# Fitting a minibinder to the helices and strand edge of SixA

How do you hold on to a surface that is greasy in one place, charged in the next and bare backbone a little farther along? Hydrophobic side chains favor burial, carboxylates need partners to compensate for lost water, and a strand edge demands precise hydrogen-bond geometry. This site on SixA, a phosphohistidine phosphatase from Actinomycetota, posed all three problems.

Target sequence: MVKNLILIRHGKAEPGSLDQLDEERRLTHQGLDALRAPTGFARGVSLMDDSEREHAQVWVSPAVRTHQTAQALLHVIGERPLVDKGCLWEQDSVAFLDELEQSDAQTVIAVGHIPFMNDMVELLSGACIGFKPGAMAKLSLSDPLQPGCADLSWFVQGPKA

Starting 63-residue minibinder: SSLSISSLSSSARAIYERFGPEIRDVERNRHRRRRRVSIGDDDDVAGRIFLFSSKNRSPYVID

The predicted pose of the binder on its target:
């Protein structure tokens, strides 16, 4: 069962258009640059311990903007496989929590969307926070998972884009 | 994409039983919640680190 959960909202994305599927929306150039700046992912990654950084499995919503966000993260924590999770795209809390309990990974970094990220922090820990694009939150999970039983260890608000 | 509970796996049903009421409460009450750690506009909080004590969940800021 996952013990350490890091939740990330994707970086600043361009607005949608009539000719583009929502899952194809990209990060703005400014949004991507903000994630790569010293005030971006480097701050939250510095709060992870060495074991978390080395062994974290990365789960990603199957959208372009979340994949671009995850790739920017990988430049900081090192290359590794990205695992598409439909429950992050669907924002399905039951499916996501079930996957956390069934996984053999000790640390998961999940890259997705709001309101899901806000809701998941509140559901697991009781804390009320708002993710801006590129924000990161770490939860230490209970075993088994129970509402309100996780500890919110740290939160890094998203960078200015 | 909502699924009925009858289509859930046994492990997912156990999650639904533990979390269902709280999931509904969180979803219903989104607009009424205040966020202590999401306290300001962009200029004062962008990139800011909040650490939490396990005792009280109140954040404190590190520069």
């Amino acid at each position: 069962m996952v013990k350490n959960l890091i939740l990330i909202r994707h970086g600043k994305a361009e607005p949608g258009s009539l000719d583009q599927l929502d899952e194809e929306r990209r990060l703005t150039h400014q949004g991507l640059d903000a994630l790569r700046a010293p005030t971006g992912f480097a701050r939250g990654v510095s709060l992870m311990d060495d074991s978390e950084r080395e062994h974290a499995q990365v789960w990603v919503s199957p959208a372009v903007r979340t994949h671009q966000t995850a790739q920017a993260l990988l430049h900081v924590i090192g290359e590794r496989p990205l695992v598409d999770k439909g429950c992050l795209w669907e924002q399905d809390s039951v499916a996501f929590l079930d996957e956390l309990e069934q996984s053999d990974a000790q640390t998961v970094i999940a890259v997705g969307h709001i309101p899901f990220m806000n809701d998941m922090v509140e559901l697991l820990s009781g804390a009320c926070i708002g993710f801006k694009p590129g924000a990161m939150a770490k939860l230490s999970l209970s075993d088994p998972l129970q509402p309100g039983c996780a500890d919110l260890s740290w939160f890094v608000q998203g960078p200015k884009a | 994409s909502s699924l009925s509970i009858s289509s859930l796996s046994s492990s997912a049903r156990a999650i639904y039983e533990r979390f269902g009421p709280e999931i509904r409460d969180v979803e219903r009450n989104r607009h009424r919640r205040r966020r202590r750690v999401s306290i300001g506009d962009d200029d004062d909080v962008a990139g800011r680190i909040f650490l939490f004590s396990s005792k009280n969940r109140s954040p404190y800021v590190i520069d």

The binder laid a helix across the target's helices, then ran through a loop into a strand paired with the target's own. Every structure and binding outcome here was a computer prediction, and none was measured. Each variant was built on the current lead and compared with it.

## The helix and its neighbors

The first variant, F19H+R35W+S38N, was expected to reduce affinity greatly. No reliable binding pose emerged. The binder's Phe19 had nestled among target Leu97, Leu123, Leu124 and Leu145, whereas the other two positions had made little contact. A polar histidine plausibly suited that greasy pocket poorly.

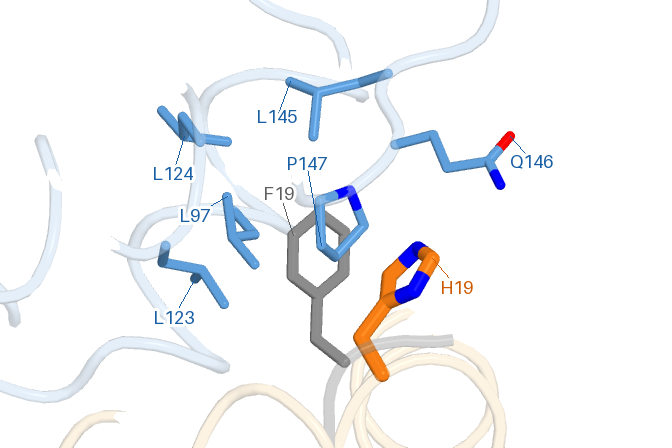
F19H beside target Leu97, Leu123, Leu124 and Leu145, with the old side chain gray, the new one orange and target residues blue. The close-ups each come from a single predicted structure, whose polar contacts are dashed; the text follows the consensus of the predictions, so the two can differ.

A12Q+E22A+D41A+S58P was expected to enhance affinity, and became the current lead. On the binder, Gln12 reached target Val94 as well as Asp98, Ala22 kept target Pro147 but gave up Leu123, and Ala41 settled on target Gly130. Pro58 made no lasting contact. Removing an acid from hydrophobic surroundings may have helped, but no mutation could be credited alone.

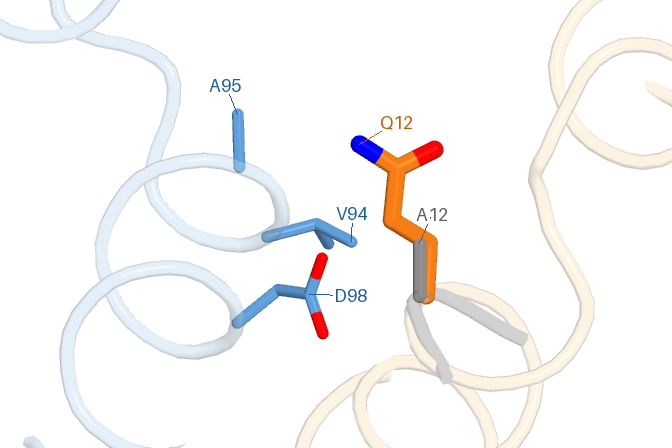
A12Q near target Val94, Ala95 and Asp98.

With V26Y+V37L+F52I, a large drop in affinity was expected. Binder Tyr26 lost valine's contact with target Leu123, and Leu37 drifted clear. In the binder's strand, Phe52 had covered target Leu152, Ser153 and Trp154; isoleucine only grazed the last two and lost the backbone hydrogen bond to Ser153, suggesting a loosened strand end.

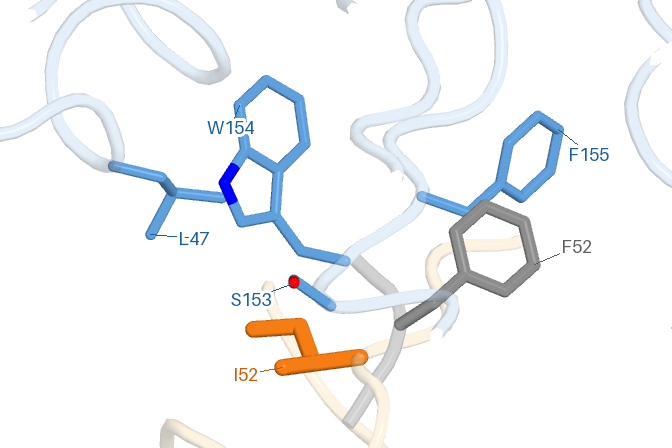
F52I near target Ser153, Trp154 and Phe155, with the old binder laid onto the new pose.

R18Y+L51H was expected to reduce affinity. Binder Tyr18 hydrogen-bonded to target Gln146 but surrendered arginine's salt bridge with Glu101 and its bond to the Leu145 backbone. Binder His51 scarcely reached target Leu47, where leucine had rested. Either loss could have mattered.

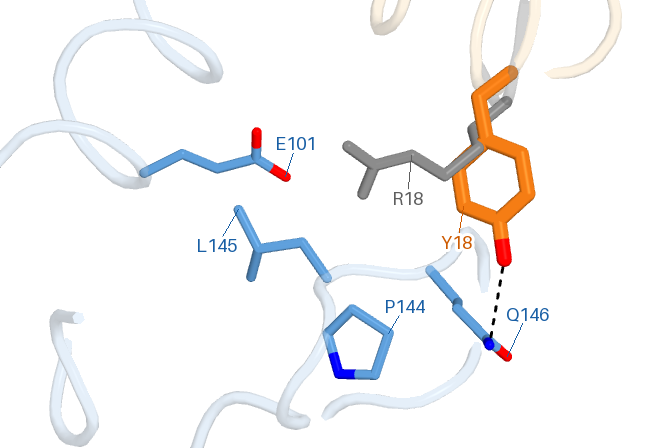
R18Y among target Glu101, Leu145 and Gln146.

Q12G+F19L left expected affinity about unchanged, so the lead stood. Binder Gly12 traded side-chain packing for a backbone hydrogen bond to target Asp98. Leu19 lost target Leu97 and Leu124 but kept Leu145 through Pro147, so a smaller hydrophobe apparently sufficed here.

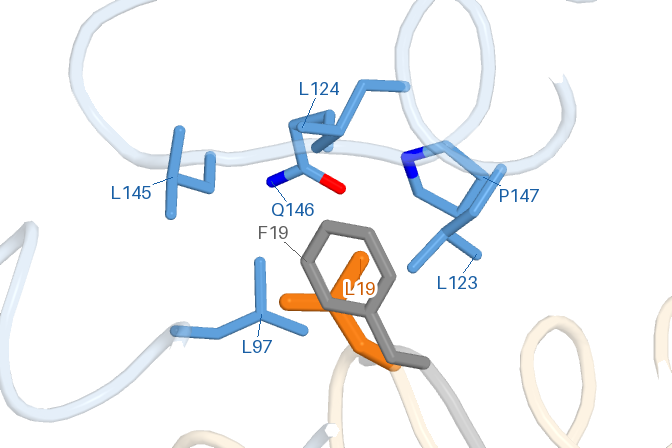
F19L beside target Leu97, Leu124, Leu145 and Pro147.

R18P+G40D+A41G+L51G was expected to reduce affinity sharply. The pose shifted, the salt bridge to target Glu101 vanished, and binder positions 40, 41 and 51 let go of target Gln157, Gly130 and Leu47, respectively. Proline, lacking an amide hydrogen, may also have disturbed the helix.

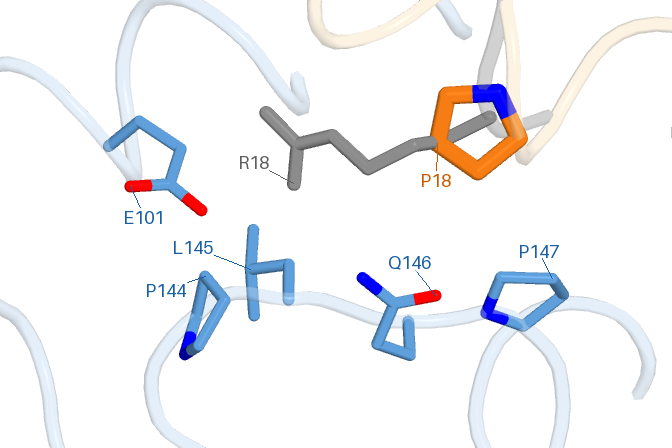
R18P near target Glu101, Gln146 and Pro147.

## The connecting loop and its flanks

For S11W+R30K+I39Y, expected affinity hardly moved, and the lead stayed. Binder Trp11 exchanged a hydrogen bond with target Asp98 for packing on Gln102. Lys30, still positive, preserved the salt bridge to target Asp119. Tyr39 lost target Phe155 but retained Ile129 and the backbone bond to Gly130.

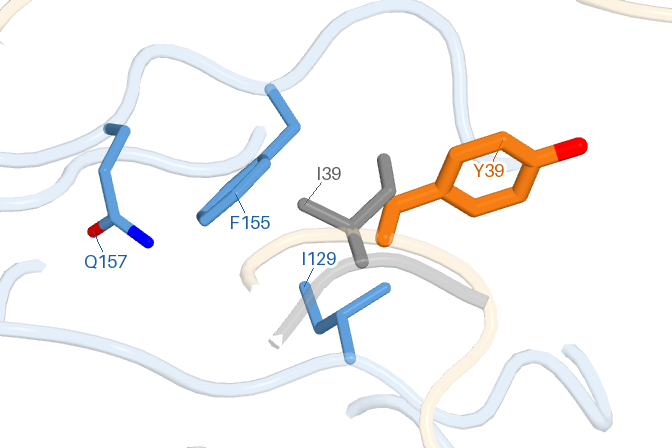
I39Y beside target Ile129, Phe155 and Gln157.

R36A+S38D was likewise expected to have little effect on affinity and was not kept. Binder position 36 lost its salt bridge to target Glu122, and position 38 its hydrogen bonds to Cys128. Those contacts seemed dispensable, perhaps because binder Arg33 also served Glu122.

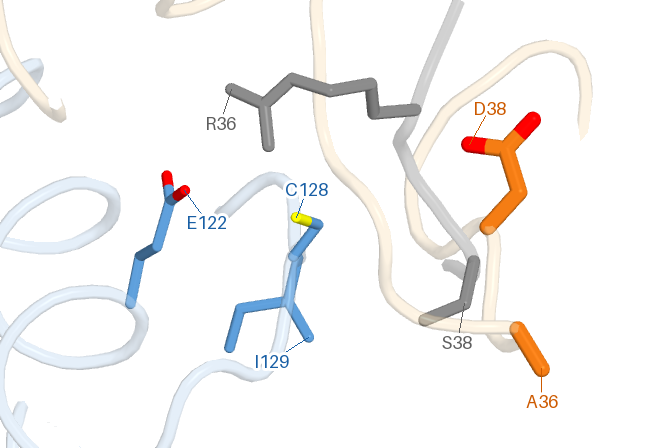
R36A+S38D near target Glu122, Cys128 and Ile129.

D42G+R48K was expected to enhance affinity and took over as the current lead. Binder Asp42 had only brushed target Lys132, glycine made no steady contact, and Lys48 kept arginine's backbone pairing with target Gln157. The loop even lost hydrogen bonds to target Cys128 and Gly130, so the contacts did not explain the gain.

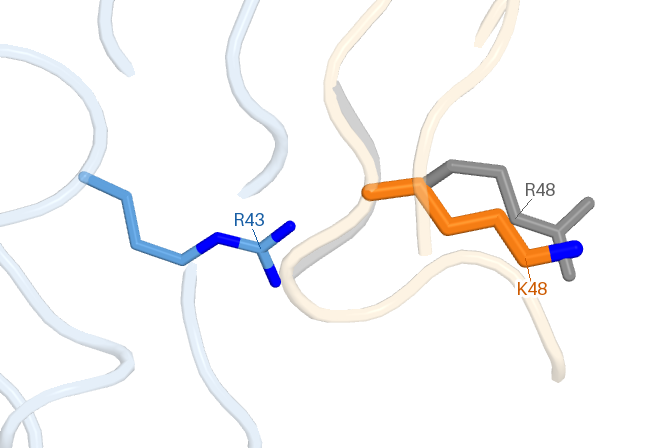
R48K near target Arg43.

A46Q+G47S made no appreciable difference to expected affinity and was set aside. Binder Gln46 spread from target Lys160 onto Lys132, Gly158 and Pro159, while Ser47 added a bond to the backbone of target Thr39. Meanwhile, binder Val37 lost its packing, possibly offsetting those additions.

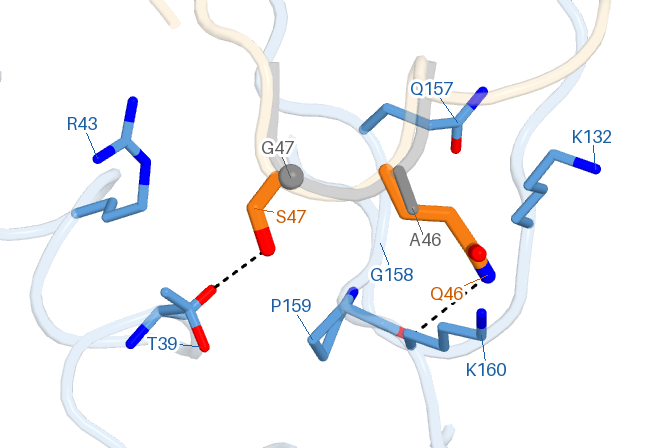
A46Q+G47S among target Thr39, Lys132, Pro159 and Lys160.

## Along the helix face

Q12K+V26H+I39M was expected to reduce affinity. Binder Lys12 added target Ala95, and Met39 gained a backbone bond to target Cys128. His26 hydrogen-bonded to target Asp119 but, like tyrosine earlier, lost Leu123. Binder Arg33 and Arg36 also lost packing, hinting that this end of the helix sat less snugly.

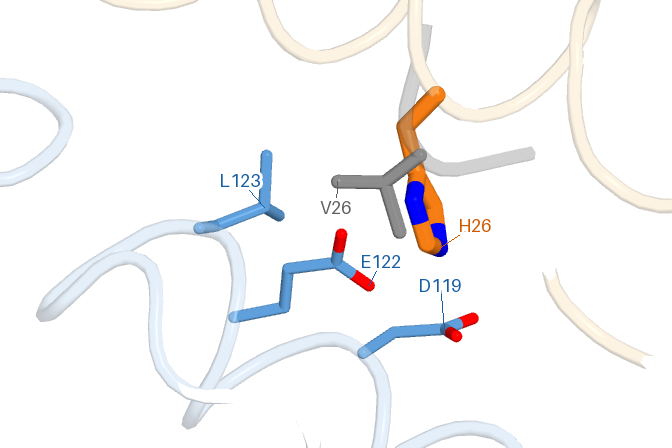
V26H beside target Asp119, Glu122 and Leu123.

Lower affinity was also expected for L8R+R30Q+V37A+I49Y. Binder Arg8 gained a salt bridge to target Asp92, but Gln30 offered target Asp119 only a neutral hydrogen bond. Ala37 left target Cys128 and Ile129, Tyr49 left target Arg43 and Val156, and the pose moved. The new ion pair apparently could not cover those losses.

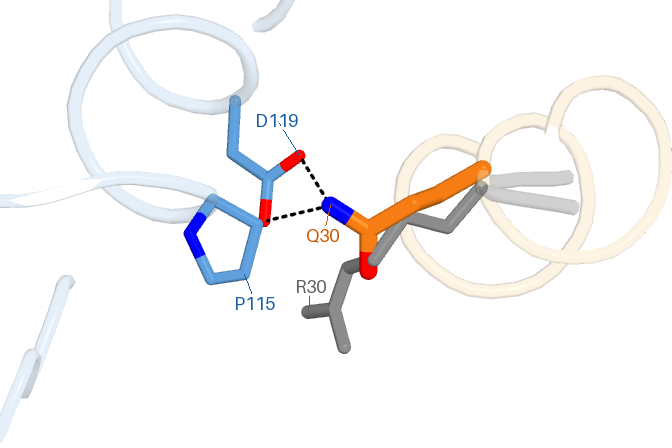
R30Q near target Pro115 and Asp119.

L3V+Q12G was expected to leave affinity much as it was, and the lead held. Binder position 3 only skimmed the target with either side chain, and Gly12 gave up most of the packing on target Val94 and Asp98. This second neutral result with glycine suggested that glutamine's packing contributed little.

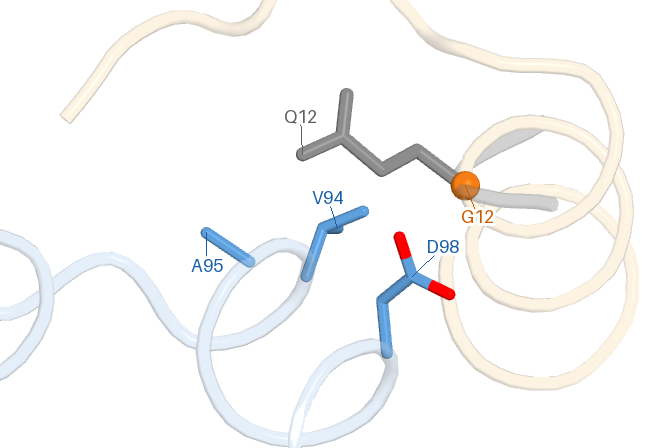
Q12G near target Val94, Ala95 and Asp98.

V26I+V45T+P58S was expected to reduce affinity. Binder Ile26 retained target Asp119, Glu122 and Leu123, Thr45 hydrogen-bonded to target Lys132, and position 58 remained free. However, binder Arg33 lost its salt bridge to target Asp119 and its packing on Asn118 and Cys128. Extra bulk at 26 might have nudged the helix.

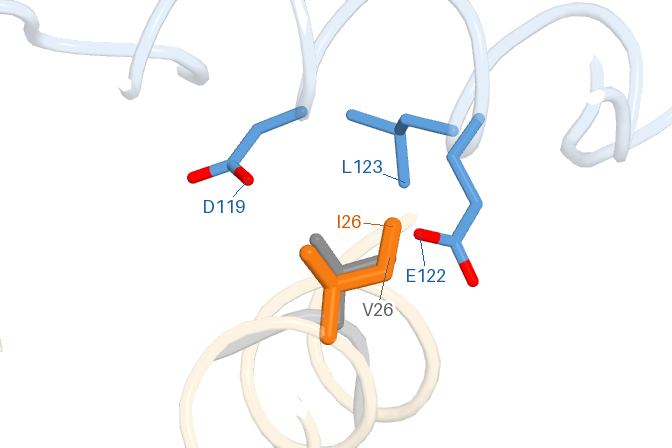
V26I beside target Asp119, Glu122 and Leu123.

## Around the strand pairing

A14K+G40P+V45T was expected to enhance affinity, and all three mutations entered the current lead. Binder Lys14 stayed off the target, Pro40 kept the backbone bond to target Gln157, and Thr45 now packed against Gln157 and hydrogen-bonded to it. The loop regained its bonds to target Cys128 and Gly130. Proline may have stiffened it in a useful shape; V45T, present in the preceding variant too, was no guarantee by itself.

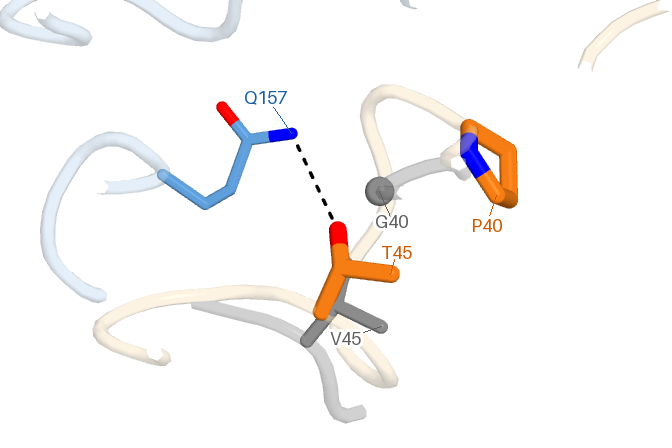
G40P+V45T around target Gln157, with the old binder laid onto the new pose.

S11N+F50L was expected to reduce affinity severely. Binder Asn11 lost the hydrogen bond to target Asp98, while Leu50 retained both packing and backbone pairing with target Phe155. Because the Asp98 bond had been lost harmlessly before, I suspected the missing aromatic ring, though the contacts did not account for so large a drop.

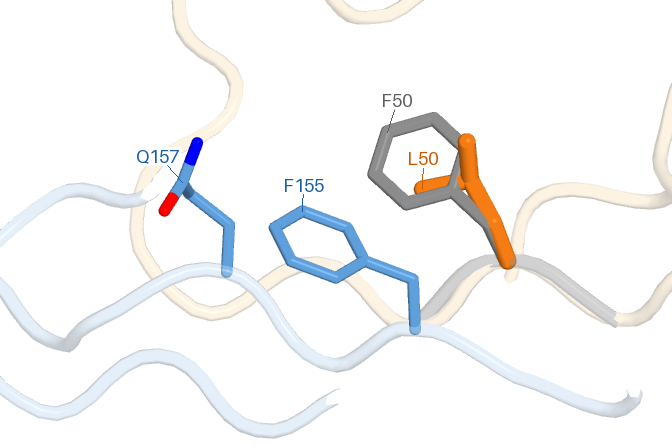
F50L beside target Phe155 and Gln157.

For F19R+R33Y+I39L+G42L, the expectation was a steep fall in affinity. The pose changed: binder Arg19 abandoned the leucine pocket, and Tyr33 lost the salt bridges to target Asp119 and Glu122. Leu39 kept target Ile129 but lost Phe155, and Leu42 stayed marginal. Burying a charge is costly, which probably drove Arg19 out.

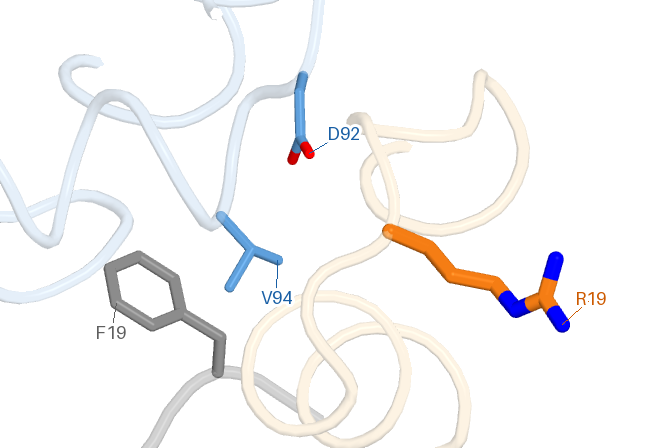
F19R with target Asp92 and Val94, and the old binder laid onto the new pose.

A46W+K55Q was expected to reduce affinity. Binder Trp46 added target Pro133, Gly158 and Pro159, while Gln55 swapped backbone partners, from target Gly148 and Ala150 to Leu152. Farther away, binder Arg33 lost both salt bridges, which may have outweighed the broader packing.

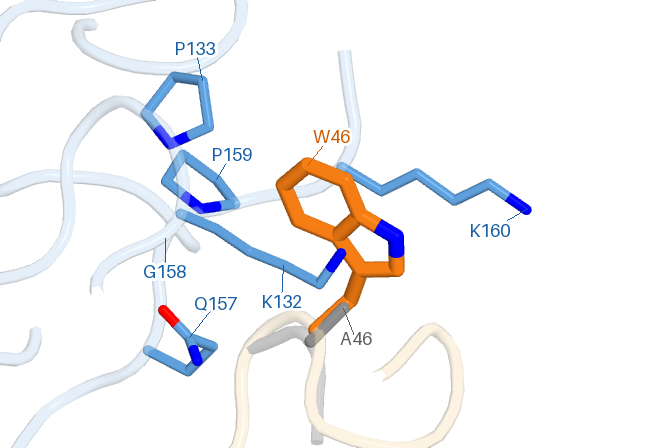
A46W among target Lys132, Pro133, Pro159 and Lys160.

R18N+I23M+L51D+F52M was expected to lower affinity. Binder Asn18 hydrogen-bonded to target Leu145 and Gln146 but lost Glu101, and Met23 traded target Ser93 for Val94. Asp51 made only glancing contact with target Leu47, and Met52 lost target Trp154. Binder Arg33 again lost its salt bridges, leaving several plausible causes.

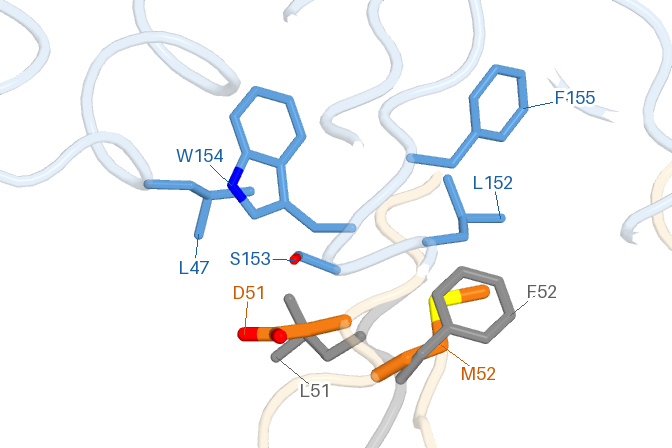
L51D+F52M near target Leu47, Ser153 and Trp154.

## What this surface asks of a binder

The best design overall carried A12Q+A14K+E22A+G40P+D41A+D42G+V45T+R48K+S58P. It was expected to enhance affinity greatly over the start, and its interface was predicted with confidence.

Final sequence: SSLSISSLSSSQRKIYERFGPAIRDVERNRHRRRRRVSIPAGDDTAGKIFLFSSKNRPPYVID

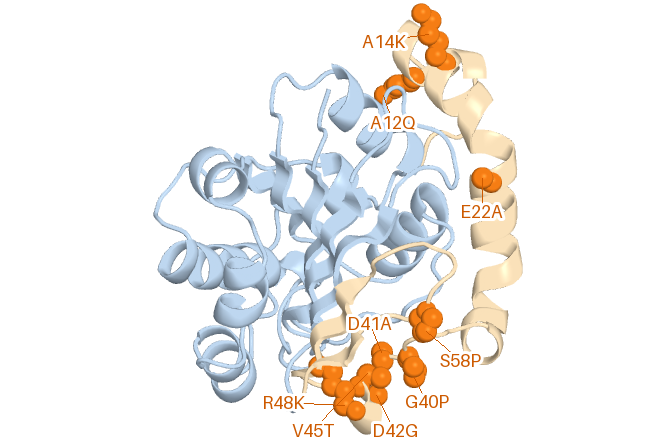
The final complex, with the target pale blue, the binder pale orange and side chains that differ from the start as orange spheres.

Because mutations came in groups, the lessons remained inferences. On the binder's helix, the predictions favored a hydrophobe at 19, phenylalanine or leucine, for the target's leucine pocket, and compact valine at 26. They favored positive charges facing the target's acids: Arg18 at Glu101, arginine or lysine at 30 for Asp119, and Arg33 at Asp119 and Glu122. Binder position 12 tolerated glycine, and Arg36 seemed expendable.

In the binder's loop, the favored combination included Pro40 and Thr45 against target Gln157, with small neutral residues at 41 and 42. In its strand, the predictions favored backbone pairing along target Ser153, Phe155 and Gln157, supported by binder Ile49, Phe50, Leu51 and Phe52. Every replacement of Arg18 came with one of Leu51, so their roles could not be separated.

The predictions argued against polar or charged side chains at binder position 19, extra bulk at 26, proline within the helix, loss of the strand's aromatic rings, and new peripheral contacts that came at the expense of Arg33.